# A nanobody against a peptidase C51 domain-containing protein

The surface this nanobody covers on its target, a peptidase C51 domain-containing protein, spans helices, strands and loops. It is rich in tryptophans, with aliphatic side chains, serines and a few charges among them.

Target sequence: MVNAPTGPMLATTRLTCQHTTWMGDARTWPSSARSAGGWTVSSQPRVPSIIVIQPGYQGCGATGHVAVVERINGDGSVYTSNWNYEFNGKGGLYTTSYGNFNTGSGVSFIWK

Starting nanobody: QVQLVESGGGLVQAGGSLRLSCAASGFTGDVWRMEWYRQAPGKEREGVALIDASGHGTRYADSVKGRFTISRDNAKNTVYLQMNSLKPEDTAVYYCNVFILSDTLTLYDYWGQGTQVTVSA

Computed backbone of the complex, before any changes:
Amino acid sequence: MVNAPTGPMLATTRLTCQHTTWMGDARTWPSSARSAGGWTVSSQPRVPSIIVIQPGYQGCGATGHVAVVERINGDGSVYTSNWNYEFNGKGGLYTTSYGNFNTGSGVSFIWK
Amino acid sequence: QVQLVESGGGLVQAGGSLRLSCAASGFTGDVWRMEWYRQAPGKEREGVALIDASGHGTRYADSVKGRFTISRDNAKNTVYLQMNSLKPEDTAVYYCNVFILSDTLTLYDYWGQGTQVTVSA
């Protein structure tokens, strides 16, 4: 069946950012945004935006992590929605989880 | 509606080459990532190659590295798979999988109908 997203969620990797699968690299999303045009890439958080965490930061593995910023917390961290996005040939099951990430080193935000 | 048109498959002798195309149309948003998968008879679908929106972020399955090249033409929303030095083991139905990022930050994926590649010994 068609793997239609439900609402403003993004396909993301696990919060620990460990990838052993084909799914591609979250780390490249800032470069992709710059190439596509019409997107803003910034070090400052925004709601809504996509947070991108580079490999080696906040426990992220070699592919990095992307999530949707739902809220900016009082301490300056961001509350995010995350989901495990699978290629359709492997069942395409979406699971949403929520968690906080810090801003700062290794972190970019993209929006349109 | 989103349409994916795959082409370029066929019958080829081992050692030969084919170029697959997958053209995407009928959508709003940006084509964020394009991927090729293949499925041989009796086997699970496996990833072959992917390319990100920049056109420079590419990955390949180990079995095709050095023989296959993925590329994209953003003006045409088309992804290509150049397949060189083909082997009988490359025989499969090849599928494109296109990821579109909407203005509302929703990522959608779509699958093509598949194109047959047959490599004879």
């Amino acid at each position: 069946m068609v793997n239609a997203p439900t609402g403003p969620m993004l396909a993301t990797t696990r919060l620990t950012c460990q990838h052993t699968t084909w799914m591609g690299d979250a780390r490249t999303w800032p470069s992709s945004a710059r190439s596509a045009g019409g997107w803003t890439v910034s070090s400052q958080p925004r709601v809504p935006s996509i947070i991108v965490i580079q490999p080696g930061y906040q426990g992220c593995g070699a592919t990095g992590h992307v999530a949707v910023v739902e809220r900016i917390n009082g301490d300056g961290s961001v509350y995010t929605s995350n989901w495990n996005y699978e290629f359709n040939g492997k069942g395409g099951l979406y699971t949403t989880s929520y968690g906080n990430f810090n801003t700062g080193s290794g972190v970019s935000f993209i929006w349109k | 509606q989103v349409q994916l048109v795959e082409s370029g498959g066929g019958l080829v002798q081992a050692g030969g080459s084919l170029r697959l195309s997958c053209a995407a149309s009928g959508f709003t948003g940006d084509v964020w990532r394009m991927e090729w998968y293949r499925q041989a008879p009796g086997k699970e679908r496996e990833g072959v190659a992917l390319i990100d929106a920049s056109g420079h972020g590419t990955r390949y399955a180990d079995s095709v590295k050095g023989r296959f090249t993925i590329s994209r033409d953003n003006a045409k929303n088309t992804v290509y798979l150049q397949m060189n030095s083909l082997k009988p083991e490359d025989t499969a139905v090849y599928y494109c999988n296109v990821f579109i990022l909407s203005d509302t930050l929703t990522l959608y994926d779509y699958w093509g109908q598949g194109t047959q590649v047959t490599v004879s010994a």

Numbering runs sequentially along each chain and follows no antibody scheme. At the start, the binder's W32 in CDR1 lies against target W29, S32, A33, W39 and I110, while CDR2 reaches target W22 and M23, and CDR3 covers target P48 to I50.

Every structure and effect on binding described here is computed rather than measured. Each trial makes substitutions in the reference, the best design so far, and is compared with it.

## The hydrophobic patch and its borders

What does L101W/T106Q do in CDR3? L101 rests on target W39 and I50, while T106 has no steady partner. The pair is predicted to weaken binding. The model cannot place the variant reliably, but tryptophan may be too bulky for the leucine's space.

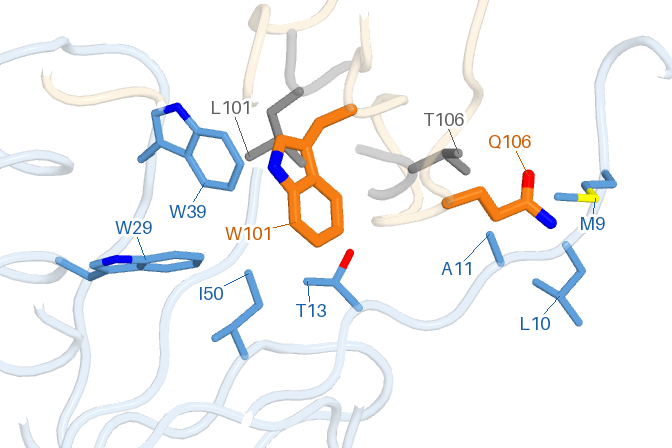
L101W/T106Q near target W29, W39 and I50, with old side chains gray, new ones orange and target residues blue. Here and below, any dashes link polar atoms that lie close in one sampled model; only those that persist from model to model count as bonds in the text.

How does D30N/D109Y fare? D30 in CDR1 forms a hydrogen bond with target W39 and a salt bridge with target K112; D109 in CDR3 makes no lasting contact. These substitutions are expected to hurt. The new contacts are uncertain, though neutral asparagine cannot keep a salt bridge, a plausible cost.

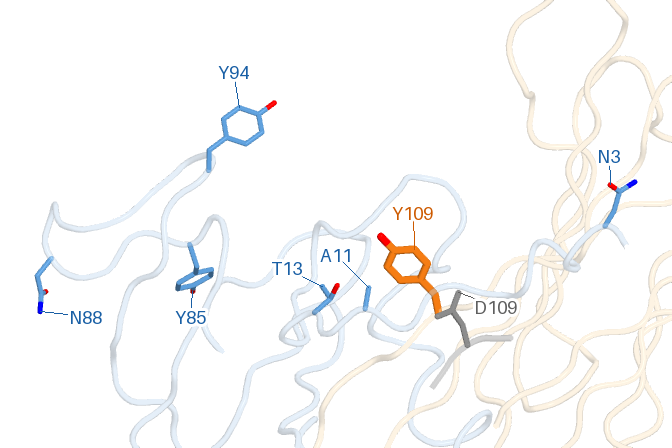
D109Y with target Y85, N88 and Y94.

What about D30E/L107F, which keeps the charge? D30 pairs with target K112, and L107 in CDR3 lies on target W29. By the model, this variant is less likely to bind. No dependable arrangement emerges; both side chains grow, and either might overshoot its partner.

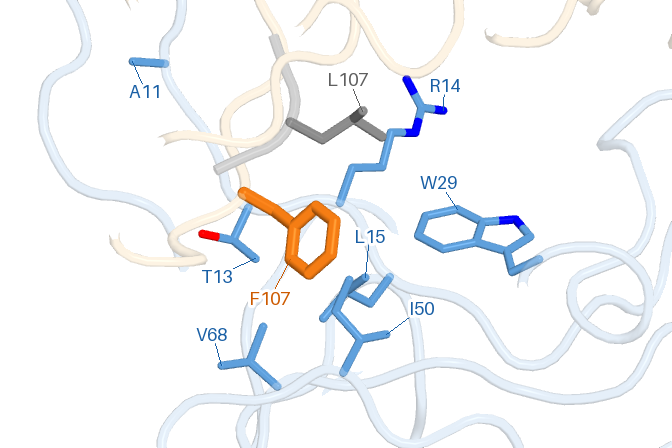
L107F with target W29, I50 and V68.

What follows from L50V/S54D in CDR2? L50 sits against target W22 and M23, and S54 grazes target S32 and S35. The prediction is impaired binding, with the geometry unresolved. Valine may fall short of the target loop, or aspartate may be costly to strip of water beside the helix.

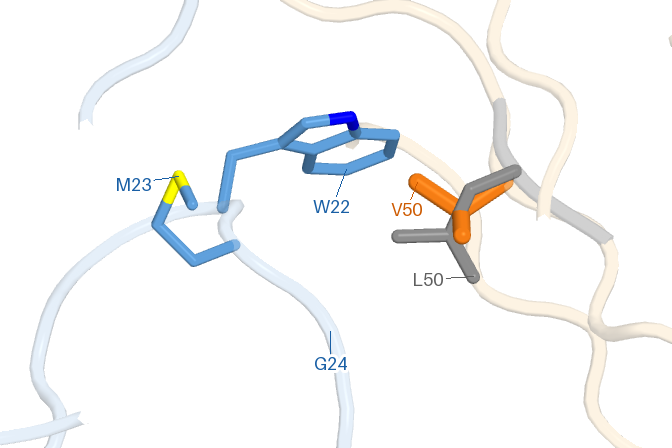
L50V beside target W22, M23 and G24.

How does L101W/T106M compare? Again L101 starts on target W39 and I50, and T106 has no regular contact. This pair is predicted to weaken binding and yields no trustworthy structure. Two setbacks sharing L101W cast suspicion on its large ring, although it is never tested alone.

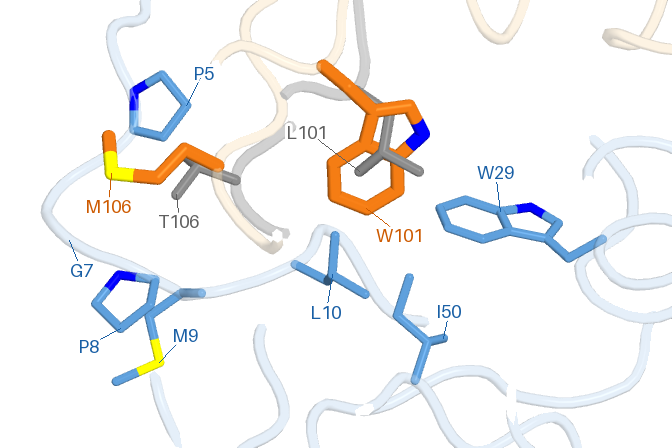
L101W/T106M with target L10, W29 and I50.

What happens with N97H/T104V/L107G? Of these CDR3 residues, only L107 consistently touches the target, at W29. The set is expected to hurt, so the starting design remains the reference. The binding mode is unclear, but glycine removes a hydrophobic side chain and may loosen the loop.

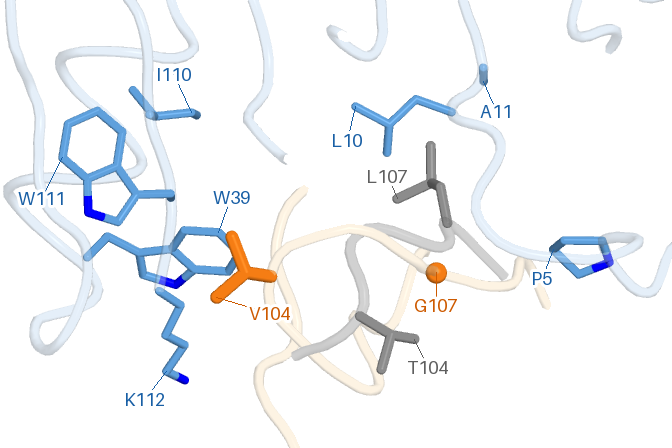
L107G and T104V with target W39, I110 and W111.

## The target helix and neighboring strands

Where does A53I/F99I/D109A lead? A53 in CDR2 touches target S32; in CDR3, F99 meets target F87 and D109 has no steady partner. The combination is predicted to improve binding and becomes the reference.

The binder shifts. I53 spans target S32, A36 and W39, I99 brushes target W29, and A109 meets target Y94. Binder D30, R45 and D52 gain packing against target W39, F87 and S32, respectively, while L105 leaves target I50. Fuller nonpolar coverage of the helix may contribute, but no single substitution can take the credit.

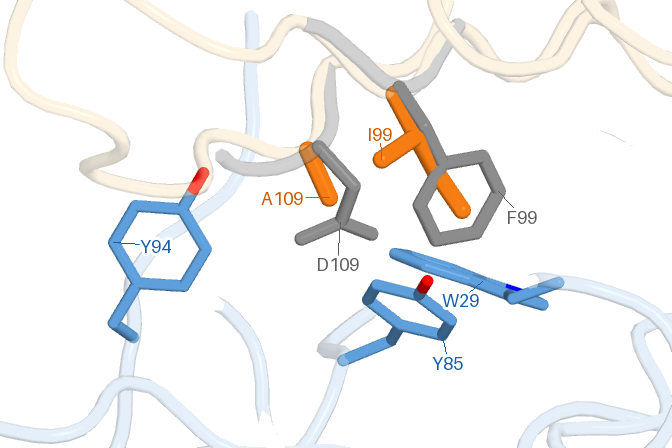
D109A and F99I with target W29, Y85 and Y94.

What is the effect of V48L/L105D/L107I? Framework V48 skims target W22. In CDR3, L105 covers target P48, S49 and W111, and L107 nestles among target W29, I50, V68 and W83. Predicted binding is far weaker. The variant has no reliable placement, but a charge at 105 probably suits this largely nonpolar patch poorly.

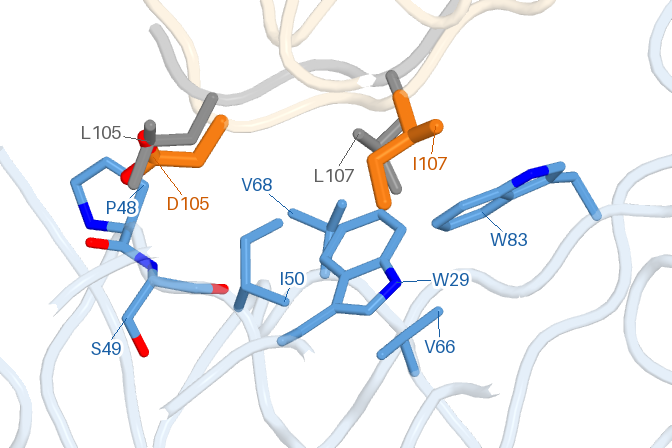
L105D and L107I with target W29, P48, S49 and I50.

How does the model respond to D52T/L107M? D52 in CDR2 hydrogen-bonds to target S32, and L107 occupies the cluster around target W29. The pair is expected to hurt greatly. With the new contacts unknown, a lost hydrogen bond and a poorer fit for flexible methionine are both possible causes.

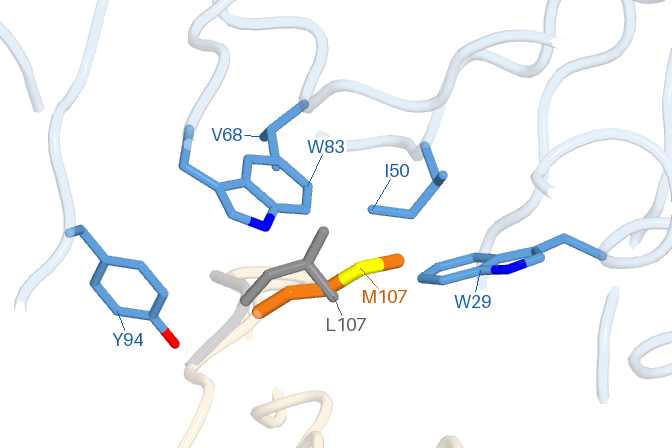
L107M among target W29, I50, V68 and W83.

What comes of I53M/Y110N? I53 lies across target S32, A36 and W39, and Y110 in CDR3 rests on target G91. The variant is much less likely to bind, by the model, and its position is uncertain. Methionine may match the helix less snugly, or the tyrosine ring may be missed.

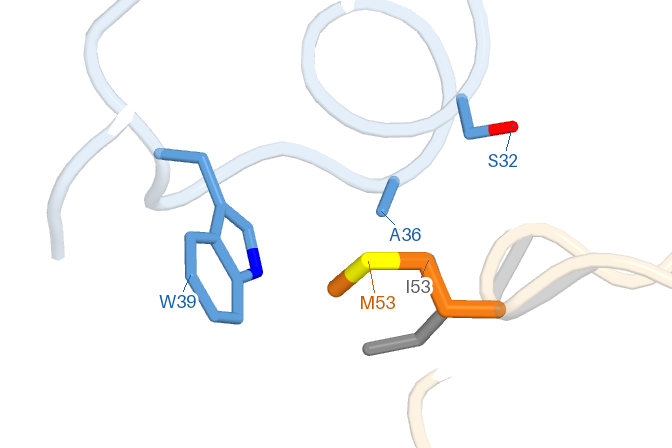
I53M beside target S32, A36 and W39.

What does S54H/I99W change? S54 now sits against target S35 and A36, while I99 only just reaches target W29. These substitutions are predicted to impair binding severely. No clear complex results, but either new ring could crowd the interface.

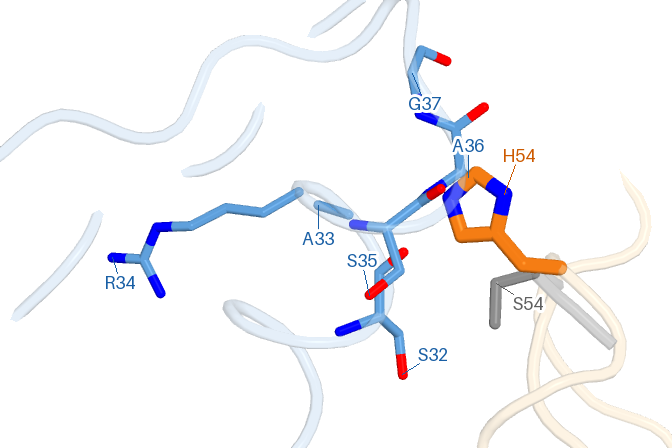
S54H along target S32, S35 and A36.

And the smaller side chains of I53V/S54G? Together, I53 and S54 cover target S32, S35, A36 and W39. Trimming them is expected to hurt. The model leaves the arrangement in doubt, though less surface against the helix would be a reasonable explanation.

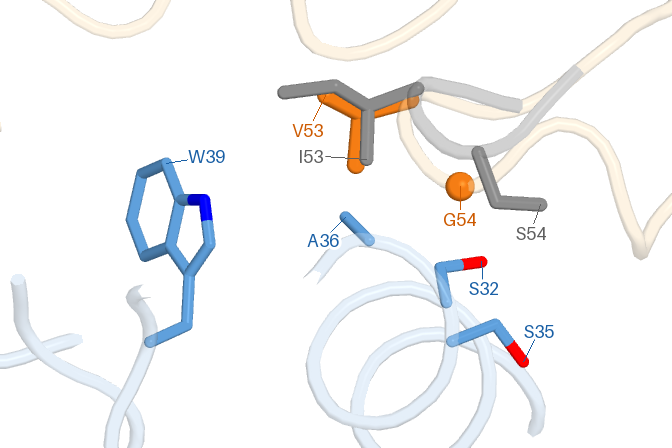
I53V/S54G with target S32, S35, A36 and W39.

## The target loops around M23, W39 and P48

How does A49L/L101I turn out? Framework A49 lightly touches target W22, and L101 lies on target W39 and I50. The pair is predicted to strengthen binding, and both substitutions enter the reference.

I101 keeps the same partners, while L49 has no steady target contact. As the binder shifts, its E35 meets target M23 and its Q113 meets target T6. Binder R59 stops packing against target M23 and moves away from the like charge of target R27. Reduced repulsion may help; the contacts at the substituted positions do not explain the gain.

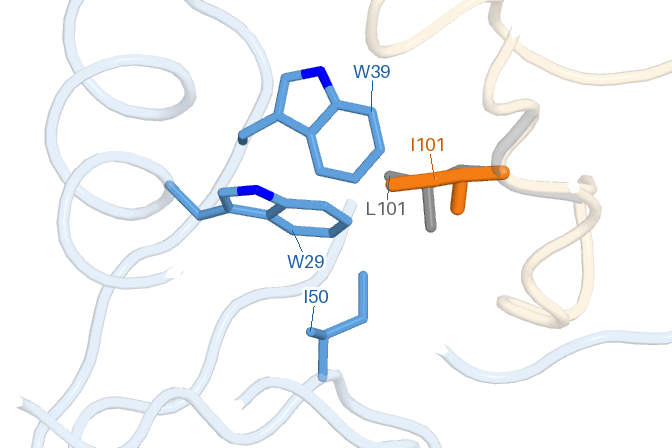
L101I with target W29, W39 and I50.

What does L50I/I53E do to CDR2? L50 now grazes target M23, and I53 rests on target A36 and W39. By the model, binding becomes far less likely. There is no dependable structure to inspect, but glutamate would probably pay to shed water against those nonpolar partners.

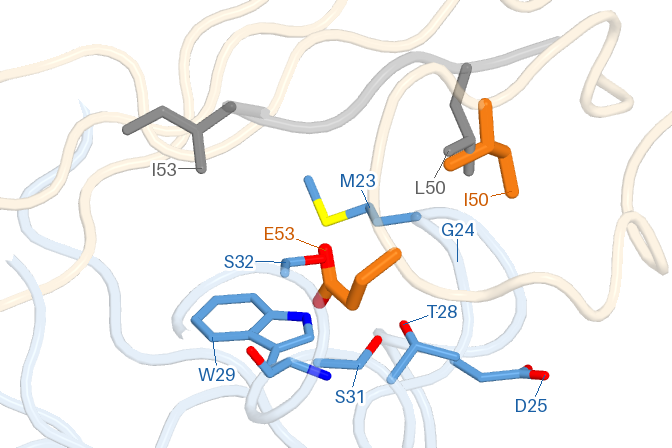
L50I/I53E with target M23, W29 and S32.

What happens in CDR3 with L105M/T106G? L105 touches target P48, S49 and W111, and T106 still lacks a regular partner. The change is expected to help and is carried forward as the reference.

M105 keeps those contacts and adds target W39 and I50, while G106 makes no steady contact. The binder shifts, its L107 leaving target I50 and V68 and its Q113 leaving target T6. Methionine's unbranched chain may reach farther across the patch, perhaps aided by a more flexible backbone at glycine.

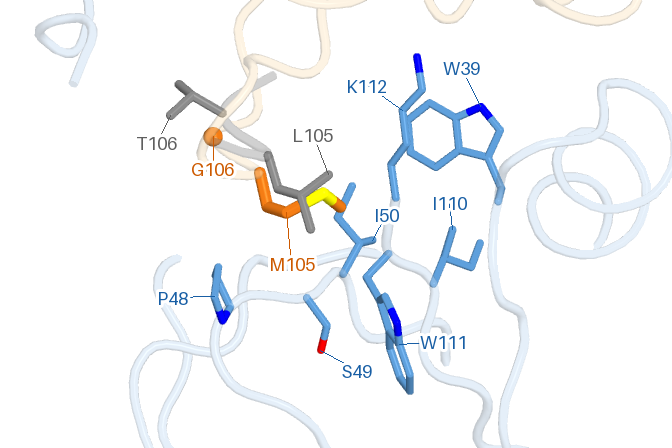
L105M/T106G with target W39, P48, I50 and W111.

How does L50I/L107N perform? L50 contacts target M23, and L107 contacts target W29. A large loss of binding is predicted, with no settled geometry. Polar asparagine may be a poor replacement against tryptophan, and isoleucine, like valine earlier, branches near the backbone and may fit position 50 badly.

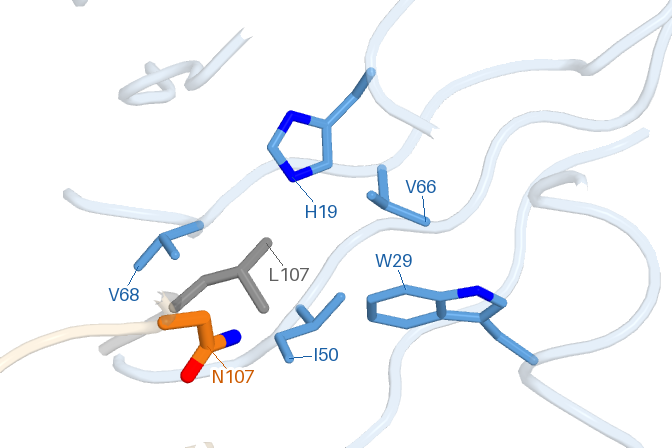
L107N with target W29, I50 and V68.

What results from L107R/Y108F/Y110M? In CDR3, L107 lies on target W29 and Y108 on target N3, while Y110 now has no stable contact. The trio is predicted to weaken binding sharply. Its contacts cannot be assigned, but arginine may be too long and polar for the leucine's site.

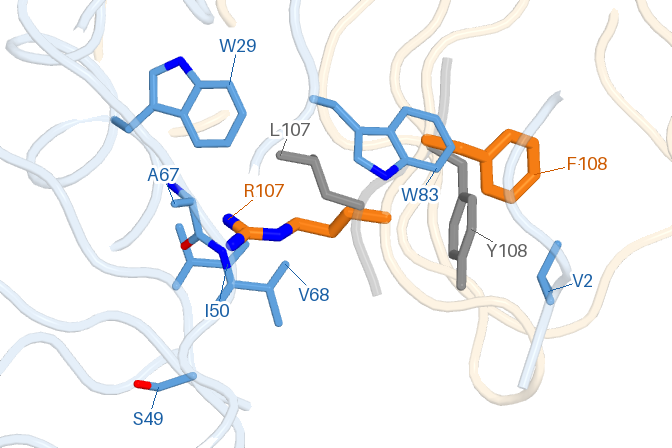
L107R and Y108F with target V2, W29, I50 and W83.

What about M105F/Y108E/A109P? M105 spans target W39, P48, S49, I50 and W111; Y108 meets target N3, and A109 brushes target W83. This set is predicted to impair binding, and the reference stands.

F105 retains methionine's partners and adds target K112, and P109 rests on target W83 and Y94. E108 loses target N3 and only skims target W83. Losing the tyrosine, or stiffening the loop with proline, may outweigh the added contacts.

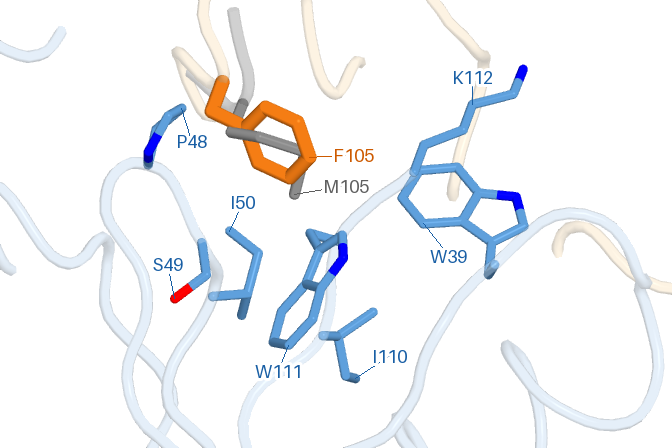
M105F with target W39, P48, W111 and K112.

## The interface as a whole

The best design carries A49L/A53I/F99I/L101I/L105M/T106G/D109A. By the model, it is far more likely to bind than the starting nanobody, although confidence in its interface is only moderate.

Final nanobody: QVQLVESGGGLVQAGGSLRLSCAASGFTGDVWRMEWYRQAPGKEREGVLLIDISGHGTRYADSVKGRFTISRDNAKNTVYLQMNSLKPEDTAVYYCNVIIISDTMGLYAYWGQGTQVTVSA

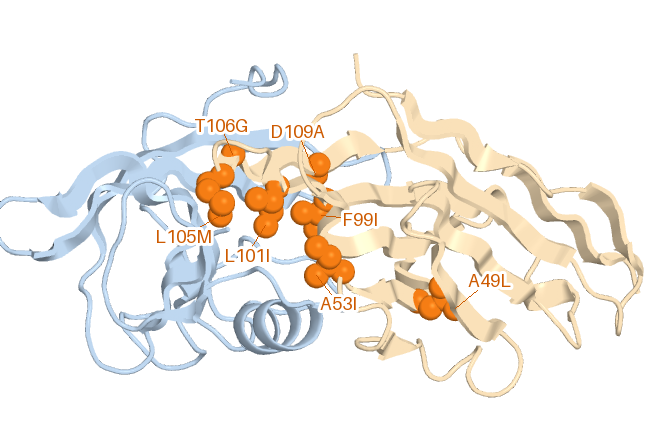
The final complex, with the target pale blue, the binder pale orange and side chains that differ from the start as orange spheres.

The predictions favor a binder that covers target W29, W39 and I50 with closely fitting hydrophobic side chains. Alongside the binder's W32, which is never varied, that means isoleucine at 53 against target A36 and W39, isoleucines at 99 and 101, methionine at 105 stretching across to target W111, and leucine at 107 on target W29. Around this core, they favor keeping binder D30 for its salt bridge to target K112, D52 for its hydrogen bond to target S32, small S54 beside the helix, L50 on target M23 and Y108 on target N3.

They disfavor designs with a charge at binder positions 53, 105 or 107, or tryptophan at 99 or 101. Shape seems to matter as well as hydrophobicity, since every trial replacing L50, I53 or L107 is predicted to weaken binding, even when the replacement is similar. Because substitutions always come in groups, these preferences for individual positions remain inferences.